The target is a HutD family protein from Rhodococcus opacus.

Target sequence: MTTVREARIVRHADRRITPWANGAGTTAEIAAGVASRWRFSVATLEAGSTFFSPFPGVDRILTVIGDHPVSLDFGGGPTLIPRLSPTAFAGERGPDCVAEGPTEAFNVMVHRTTTAASVIMWTTSRSQDTATGC

Starting nanobody (VHH), numbered sequentially along the chain: EVQLVESGGGTVQPGGSLRLSCEVSGTDFDDVTGGWDRQAPGKQRELVATIDFLDYPQYADSVKGRFAISRDKDKNTVYLEMNNLKPEDTAVYYCDVEDNGLGVGPGTHSWGQGTQVTVSS

The predicted pose of the binder on its target:
Amino acid sequence: MTTVREARIVRHADRRITPWANGAGTTAEIAAGVASRWRFSVATLEAGSTFFSPFPGVDRILTVIGDHPVSLDFGGGPTLIPRLSPTAFAGERGPDCVAEGPTEAFNVMVHRTTTAASVIMWTTSRSQDTATGC
Amino acid sequence: EVQLVESGGGTVQPGGSLRLSCEVSGTDFDDVTGGWDRQAPGKQRELVATIDFLDYPQYADSVKGRFAISRDKDKNTVYLEMNNLKPEDTAVYYCDVEDNGLGVGPGTHSWGQGTQVTVSS
């Protein structure tokens, strides 16, 4: 049987905004794999302190895409996460988070034993995207 | 609010099997981590199994290979298949769900009323 990779894409008008229990942010799903092996989401964070939930068995890549960086503290003190700097960590960690101002973060979550992911940021003009049109 | 209805408990002999069900309402089932905890008389509540919104299961060491957690999104139900049951599995089993913002931010736990499982000869 040939393995078919499928995903569902959540259109912007259909995206459900899920508030966090502490009121410090919200999450919207962007896309997910059919077998639930991976999920992309965008978190919207208010300025101030919160934390990210631990998720055993999941690997995460967090990329700040909004206007302000965040600091993550995995127990050894805060580490600044600059804008557009993909940061990988194990889901078991569940760091504390401080946002310096209102911001957004793109999240990649993958099922560690079955799926690997990477995030690449373009730092120059994307003439390839404009030239191909695709 | 969130409501959890457990069923499927009962009395079985050692080596027997049971299937617990937990029907979830009042929340977006696709967004939650489902799970089962248990509490034996005079003991602390312990985690038995979880299944997250990526369908990744986790198990306590004491039940690995004997129990299987699953969920059915069409029925908003979390299941625990319990096989090769032992007297030490006797406990009240509680369904729990955590709504944790699609796995990113802090969540809220909800617990069911519990269903009794008794393993005796």
């Amino acid at each position: 049987m040939t393995t078919v990779r499928e995903a569902r894409i959540v259109r912007h008008a259909d995206r459900r905004i899920t508030p966090w229990a502490n009121g410090a942010g919200t999450t919207a799903e962007i896309a997910a794999g059919v077998a639930s092996r991976w999920r992309f989401s965008v978190a919207t964070l208010e300025a101030g302190s919160t934390f990210f939930s631990p998720f055993p068995g999941v690997d995460r890549i967090l990329t700040v895409i909004g206007d302000h960086p965040v600091s993550l503290d995995f127990g050894g003190g805060p580490t600044l996460i600059p804008r557009l700097s993909p940061t990988a960590f194990a889901g078991e960690r569940g760091p504390d988070c401080v946002a310096e101002g209102p911001t957004e973060a793109f999240n990649v979550m993958v099922h560690r034993t079955t799926t690997a992911a990477s995030v690449i940021m373009w730092t120059t003009s994307r003439s390839q995207d404009t030239a191909t049109g695709c | 609010e969130v409501q959890l209805v457990e069923s499927g408990g009962g009395t079985v002999q050692p080596g027997g099997s049971l299937r617990l069900s937990c029907e979830v309402s009042g929340t977006d089932f696709d967004d939650v981590t489902g799970g089962w905890d248990r509490q034996a008389p005079g003991k602390q509540r312990e985690l038995v199994a979880t299944i997250d919104f990526l369908d990744y299961p986790q198990y306590a060491d004491s039940v690995k290979g004997r129990f299987a957690i699953s969920r059915d999104k069409d029925k908003n139900t979390v299941y625990l298949e319990m096989n090769n049951l032992k007297p030490e599995d006797t406990a009240v089993y509680y369904c729990d769900v955590e709504d944790n913002g699609l796995g990113v931010g802090p969540g809220t736990h909800s617990w069911g009323q519990g269903t009794q499982v008794t393993v005796s000869s």

All structures and effects on binding here are computed estimates, and none has been tested in the laboratory.

What happens if the starting nanobody, which has no reliably modeled position on the target, takes Thr33 to Ser in CDR1 and Gly101 to Arg in CDR3?

Prediction: The mutant is a poorer predicted binder. It also lacks a reliable pose, so contacts cannot explain the decline. The starting design remains the template, meaning the best design so far.

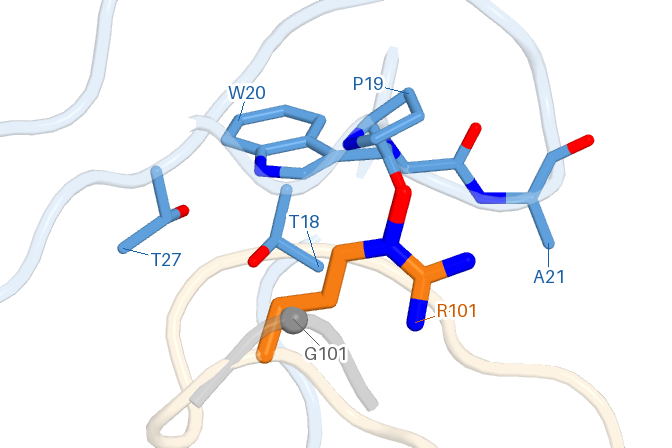
Gly101 to Arg near target Thr18, Trp20 and Thr27, with the old side chain gray, the new one orange and target residues blue. Here and below, any dashes link polar atoms that lie close in one sampled model; only those that persist from model to model count as bonds in the text.

What about Asp28 to Phe in CDR1 and Val104 to Phe in CDR3, where neither old residue has dependable contacts?

Prediction: The pair is predicted to be helpful and enters the template. A credible pose appears, with Phe28 against target Arg16. Phe104 nestles among target Trp20, Thr27, Ala43, Phe52 and Asn107, and its backbone hydrogen-bonds to target Ser53. Filling this partly aromatic pocket plausibly anchors the loop, though either substitution could contribute.

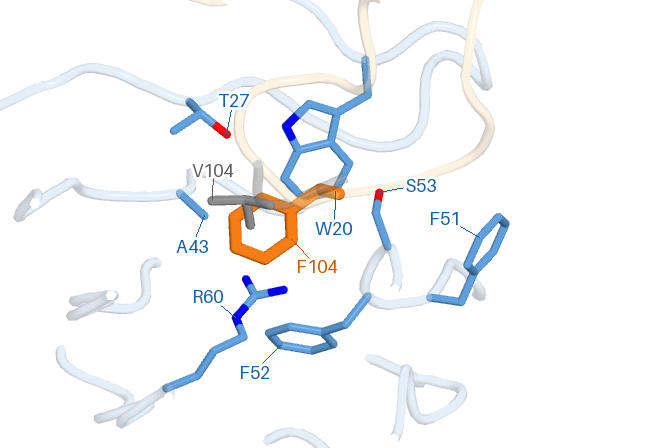
Val104 to Phe, with target Trp20, Thr27, Ala43 and Phe52.

In CDR2, Asp52 rests against target Phe55. How does Asp52 to Asn fare?

Prediction: This mutant is a far better predicted binder and becomes the template. Asn52 keeps the contact and adds a hydrogen bond to the backbone of target Pro56, probably because an amide can donate to a carbonyl where a carboxylate cannot. Nearby, binder Asp55 trades target Ser36 for a salt bridge with target Arg37. Binder Leu54 also reaches Arg37, and framework Arg71 bonds to Ser36.

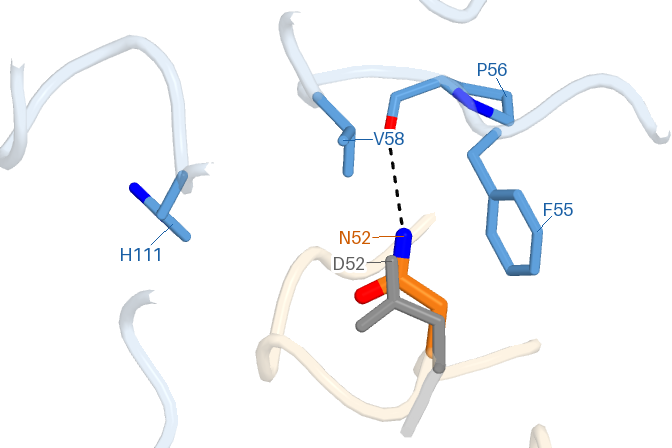
Asp52 to Asn, with target Phe55, Pro56 and Val58.

Binder Phe28 lies on target Arg16, and Gln58 in CDR2 lies on target Pro56. What follows from Phe28 to Ile with Gln58 to Glu?

Prediction: Together they are predicted to be harmless but no improvement, and the template stays. Both new residues keep the old partners, suggesting that these contacts need neither a ring at 28 nor a neutral side chain at 58.

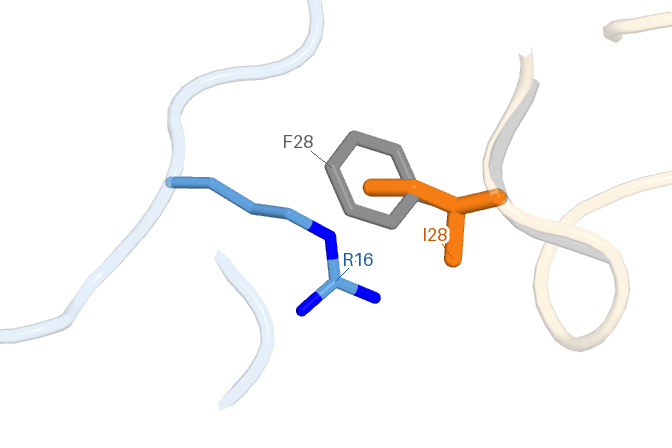
Phe28 to Ile beside target Arg16.

In CDR3, Leu102 touches target Thr27 and Arg39, while Phe104 fills the pocket by target Trp20. What do Leu102 to Pro and Phe104 to Arg do?

Prediction: They are predicted to be very harmful and are dropped. Pro102 shifts to target Arg39, Ser41 and Met109. Arg104 meets target Thr18, Pro19, Trp20 and Thr27, abandoning Ala43, Phe52 and Asn107, and binder Asp55 loses its salt bridge. A charged side chain may suit the pocket badly, and proline may distort the loop.

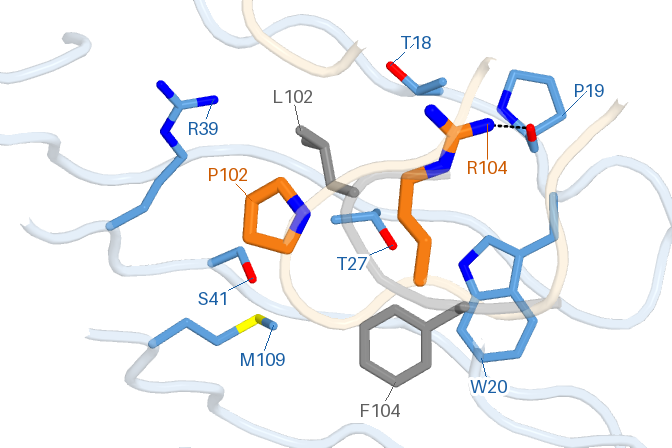
Leu102 to Pro and Phe104 to Arg, with target Trp20, Thr27, Arg39 and Met109.

Leu54 in CDR2 sits among target Arg37, Trp38, Val58, Met109 and Val110. What is the effect of Leu54 to Arg?

Prediction: The result is a much poorer predicted binder with no dependable pose, so Leu54 stays. Arginine likely brings an unwelcome positive charge to a largely hydrophobic patch bordered by target Arg37.

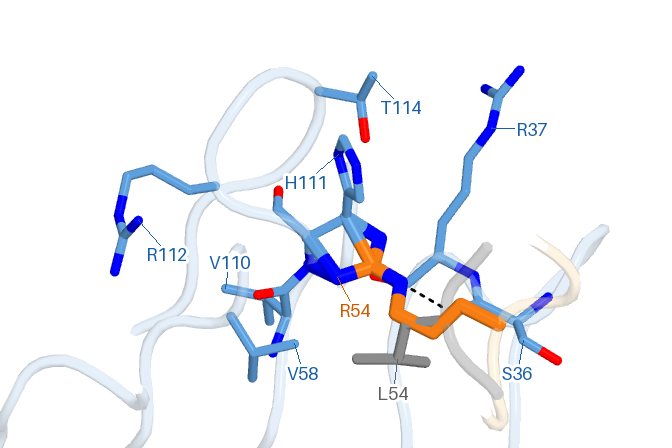
Leu54 to Arg, with target Arg37, Val58 and Val110.

Binder Thr33 only grazes target Phe55, and binder Asp55 pairs with target Arg37. How do Thr33 to Asn and Asp55 to Glu compare with the template?

Prediction: The mutant is a better predicted binder, and both substitutions carry forward. Asn33 still just brushes target Phe55. Glu55 keeps the salt bridge and adds contact with target Ser36, which binder Arg71 releases. Glutamate's longer reach may explain the gain, but it is not tested alone.

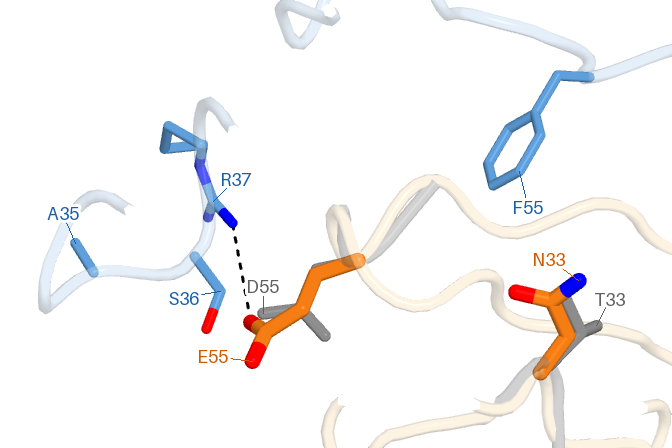
Thr33 to Asn and Asp55 to Glu, with target Ser36, Arg37 and Phe55.

Binder Asn33 skims target Phe55, and Leu102 leans on target Thr27 and Arg39. What comes of Asn33 to Ile with Leu102 to Gln?

Prediction: The combination is predicted to be strongly harmful and is set aside. Ile33 meets target Phe55 more fully, but Gln102 retains only Thr27, and binder Asn100 and Gly103 lose backbone hydrogen bonds to target Ser53. A loosened CDR3 may outweigh the added packing, with either substitution possibly responsible.

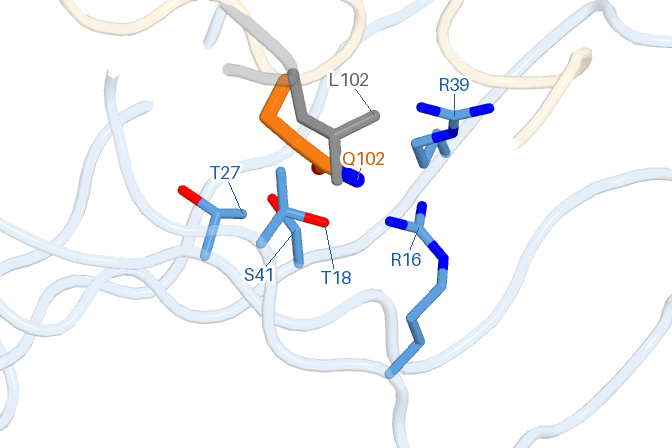
Leu102 to Gln, with target Thr27 and Arg39.

The backbone of Asp30 in CDR1 bonds to target Arg39, and that of Gly105 in CDR3 to target Phe51 and Ser53. What if the substitutions are Asp30 to Glu and Gly105 to Glu?

Prediction: This is a far poorer predicted binder, leaving the template unchanged. Glu30 keeps its bond. Glu105 touches target Trp20, Asn22 and Phe51 and bonds to Asn22, but glycine's backbone bonds vanish. CDR3 gains contacts with target Thr18, while binder Leu54 and Glu55 lose target Arg37. Making room for a side chain at 105 may displace the nanobody.

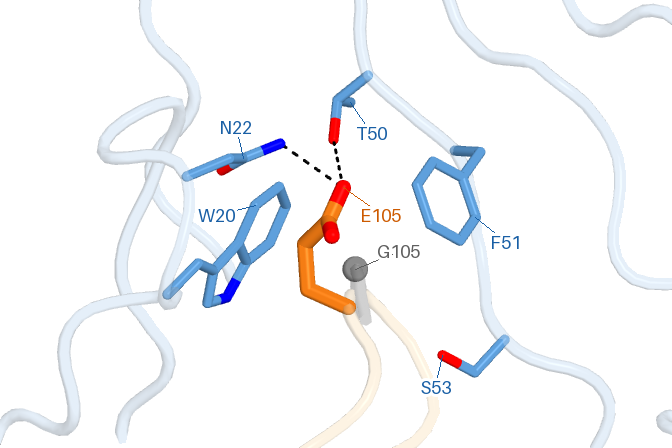
Gly105 to Glu, with target Trp20, Asn22, Phe51 and Ser53.

Asp31 in CDR1 forms salt bridges with target Arg16 and Arg39, although target Glu29 is close. Leu102 contacts target Thr27 and Arg39. How do Asp31 to Leu and Leu102 to Ile fare?

Prediction: They are predicted to be very harmful and are not kept. No reliable pose remains. Removing the charge that pairs with two arginines is a likely cause, though isoleucine's different branching could also matter.

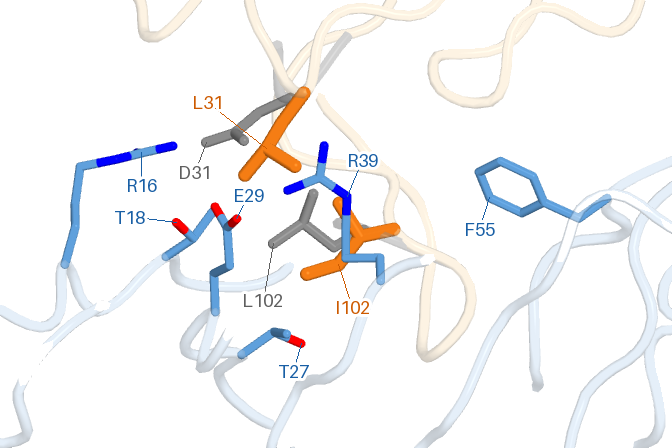
Asp31 to Leu and Leu102 to Ile, with target Arg16, Thr27, Glu29 and Arg39.

Binder Phe28 has target Arg16 as its only partner. What does Phe28 to Trp do?

Prediction: The substitution is predicted to be harmless, without benefit, so Phe28 stays. Tryptophan rests on the same arginine and finds nothing further. As with isoleucine, a sizeable nonpolar surface seems sufficient.

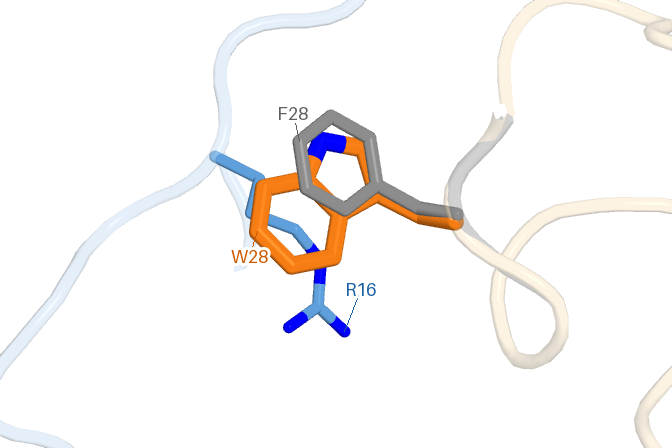
Phe28 to Trp beside target Arg16.

Asn100 in CDR3 lies against target Ser53 and bonds to it through the backbone. What about Asn100 to Trp?

Prediction: A much poorer predicted binder results, and Asn100 is retained. Trp100 turns to target Phe55 and Met109, binder Asn52 loses Phe55, and binder Gly103 and Phe104 lose bonds to target Ser53. The bulky ring probably pries the loop from its hydrogen-bonding position.

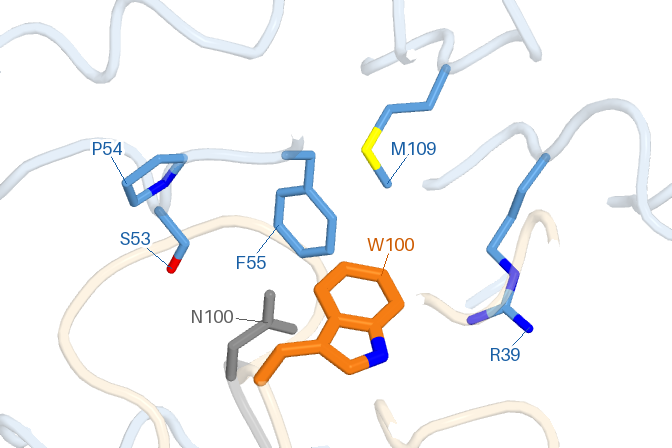
Asn100 to Trp, with target Ser53, Phe55 and Met109.

Binder Asn52 touches target Phe55 and bonds to the backbone of Pro56. In the present template, what does Asn52 to Asp do?

Prediction: It is predicted to be strongly harmful and is discarded. Asp52 still touches Phe55, but the hydrogen bond goes, as do the contacts of binder Leu54 with target Arg37 and binder Gln58 with target Pro56. This mirrors the earlier gain and supports a role for the neutral amide.

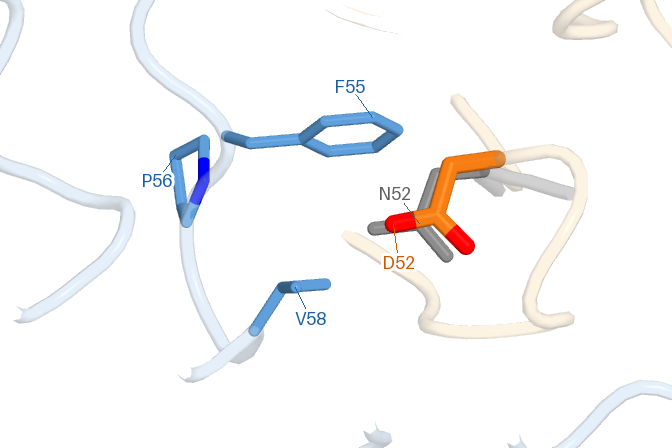
Asn52 to Asp, with target Phe55, Pro56 and Val58.

Binder Asn52 holds target Phe55 and Pro56, while Phe104 contacts target Trp20, Ala43, Phe52 and Asn107. What if Asn52 to Asp comes with Phe104 to Ile?

Prediction: The mutant is a far poorer predicted binder and is rejected. It has no trustworthy pose, whereas Asp52 alone leaves one, hinting that isoleucine fills the pocket less well than a ring.

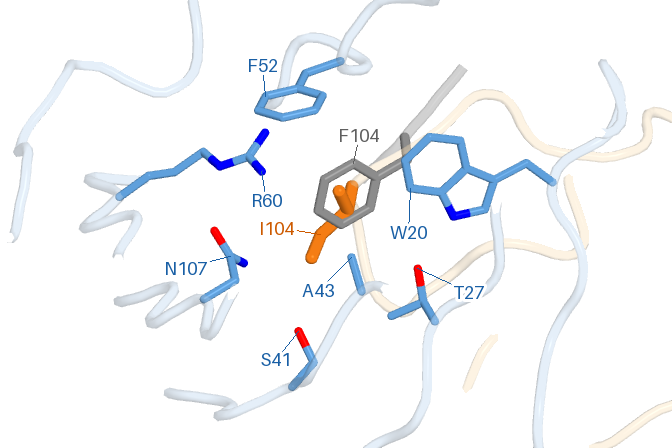
Phe104 to Ile, with target Trp20, Ala43, Phe52 and Asn107.

With binder Phe28 on target Arg16 and Asn52 on target Phe55 and Pro56, what follows from Phe28 to Asp plus Asn52 to Asp?

Prediction: These substitutions are predicted to be very harmful, and the template stands. The pose again becomes uncertain. Since it survives Asp52 alone, nonpolar packing at 28 may serve better than a negative charge, even beside an arginine.

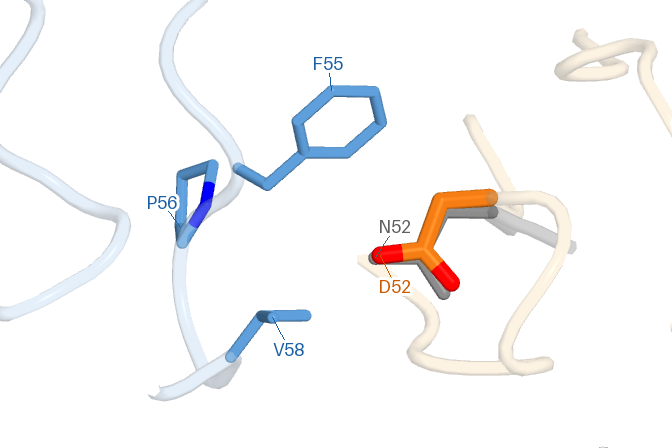
Asn52 to Asp, with target Phe55 and Pro56.

How does Asn52 to Lys affect the nanobody, given asparagine's contact with target Phe55 and its bond to Pro56?

Prediction: Lysine gives a much poorer predicted binder without a reliable pose, so Asn52 stays. It can donate hydrogen bonds but is long and charged. Taken with aspartate, this suggests that the site prefers a compact, neutral donor.

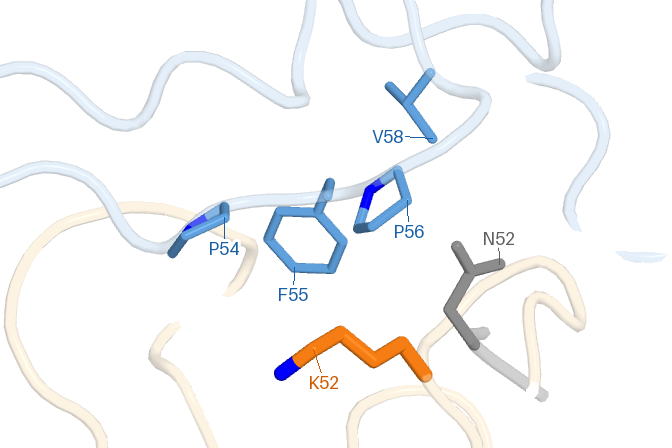
Asn52 to Lys, with target Phe55, Pro56 and Val58.

Binder Asp31 pairs with target Arg16 and Arg39, and the backbone of Gly103 in CDR3 bonds to target Ser53 and Arg60. What do Asp31 to Ser and Gly103 to Ser do?

Prediction: The pair is predicted to be strongly harmful and is not adopted. Ser31 merely brushes target Glu29 and Arg39. Ser103 still bonds to target Ser53 and Arg60 and adds contacts with Phe55 and Met109, but binder Asp30 loses target Arg39 and binder Asn100 loses target Ser53. The missing salt bridges and a crowded loop could both contribute.

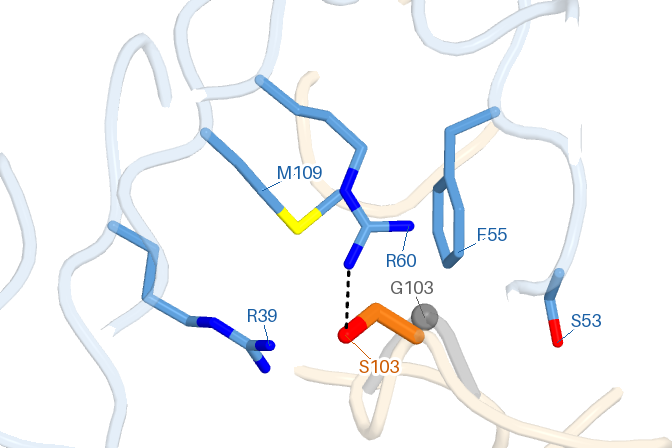
Gly103 to Ser, with target Ser53, Phe55, Arg60 and Met109.

The best design overall carries Asp28 to Phe, Thr33 to Asn, Asp52 to Asn, Asp55 to Glu and Val104 to Phe. It is a far better predicted binder than the start, with a confidently modeled interface.

Final sequence: EVQLVESGGGTVQPGGSLRLSCEVSGTFFDDVNGGWDRQAPGKQRELVATINFLEYPQYADSVKGRFAISRDKDKNTVYLEMNNLKPEDTAVYYCDVEDNGLGFGPGTHSWGQGTQVTVSS

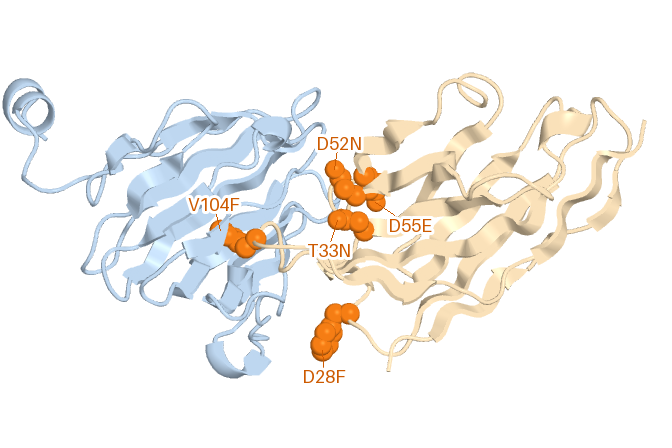
The final complex, with the target pale blue, the binder pale orange and side chains that differ from the start as orange spheres.

For this target, the predictions favor a CDR3 with phenylalanine at 104 in the pocket by target Trp20 and Phe52, and leucine at 102 against target Thr27 and Arg39. Asn100, Gly103 and Gly105 let that loop's backbone bond along target Phe51, Ser53 and Arg60. In CDR2, they favor asparagine at 52 for the backbone of target Pro56, Phe53 and Leu54 on the hydrophobic surface around target Met109, and an acid at 55 facing target Arg37. In CDR1, they favor aspartate at 31 between target Arg16 and Arg39, and a sizeable nonpolar residue at 28.

The clearest predicted liabilities, each tested singly, are aspartate or lysine at 52, arginine at 54 and tryptophan at 100. Paired substitutions also caution against removing the charge at 31 or replacing residues 102 to 105, where new side-chain contacts repeatedly come at the expense of backbone hydrogen bonds.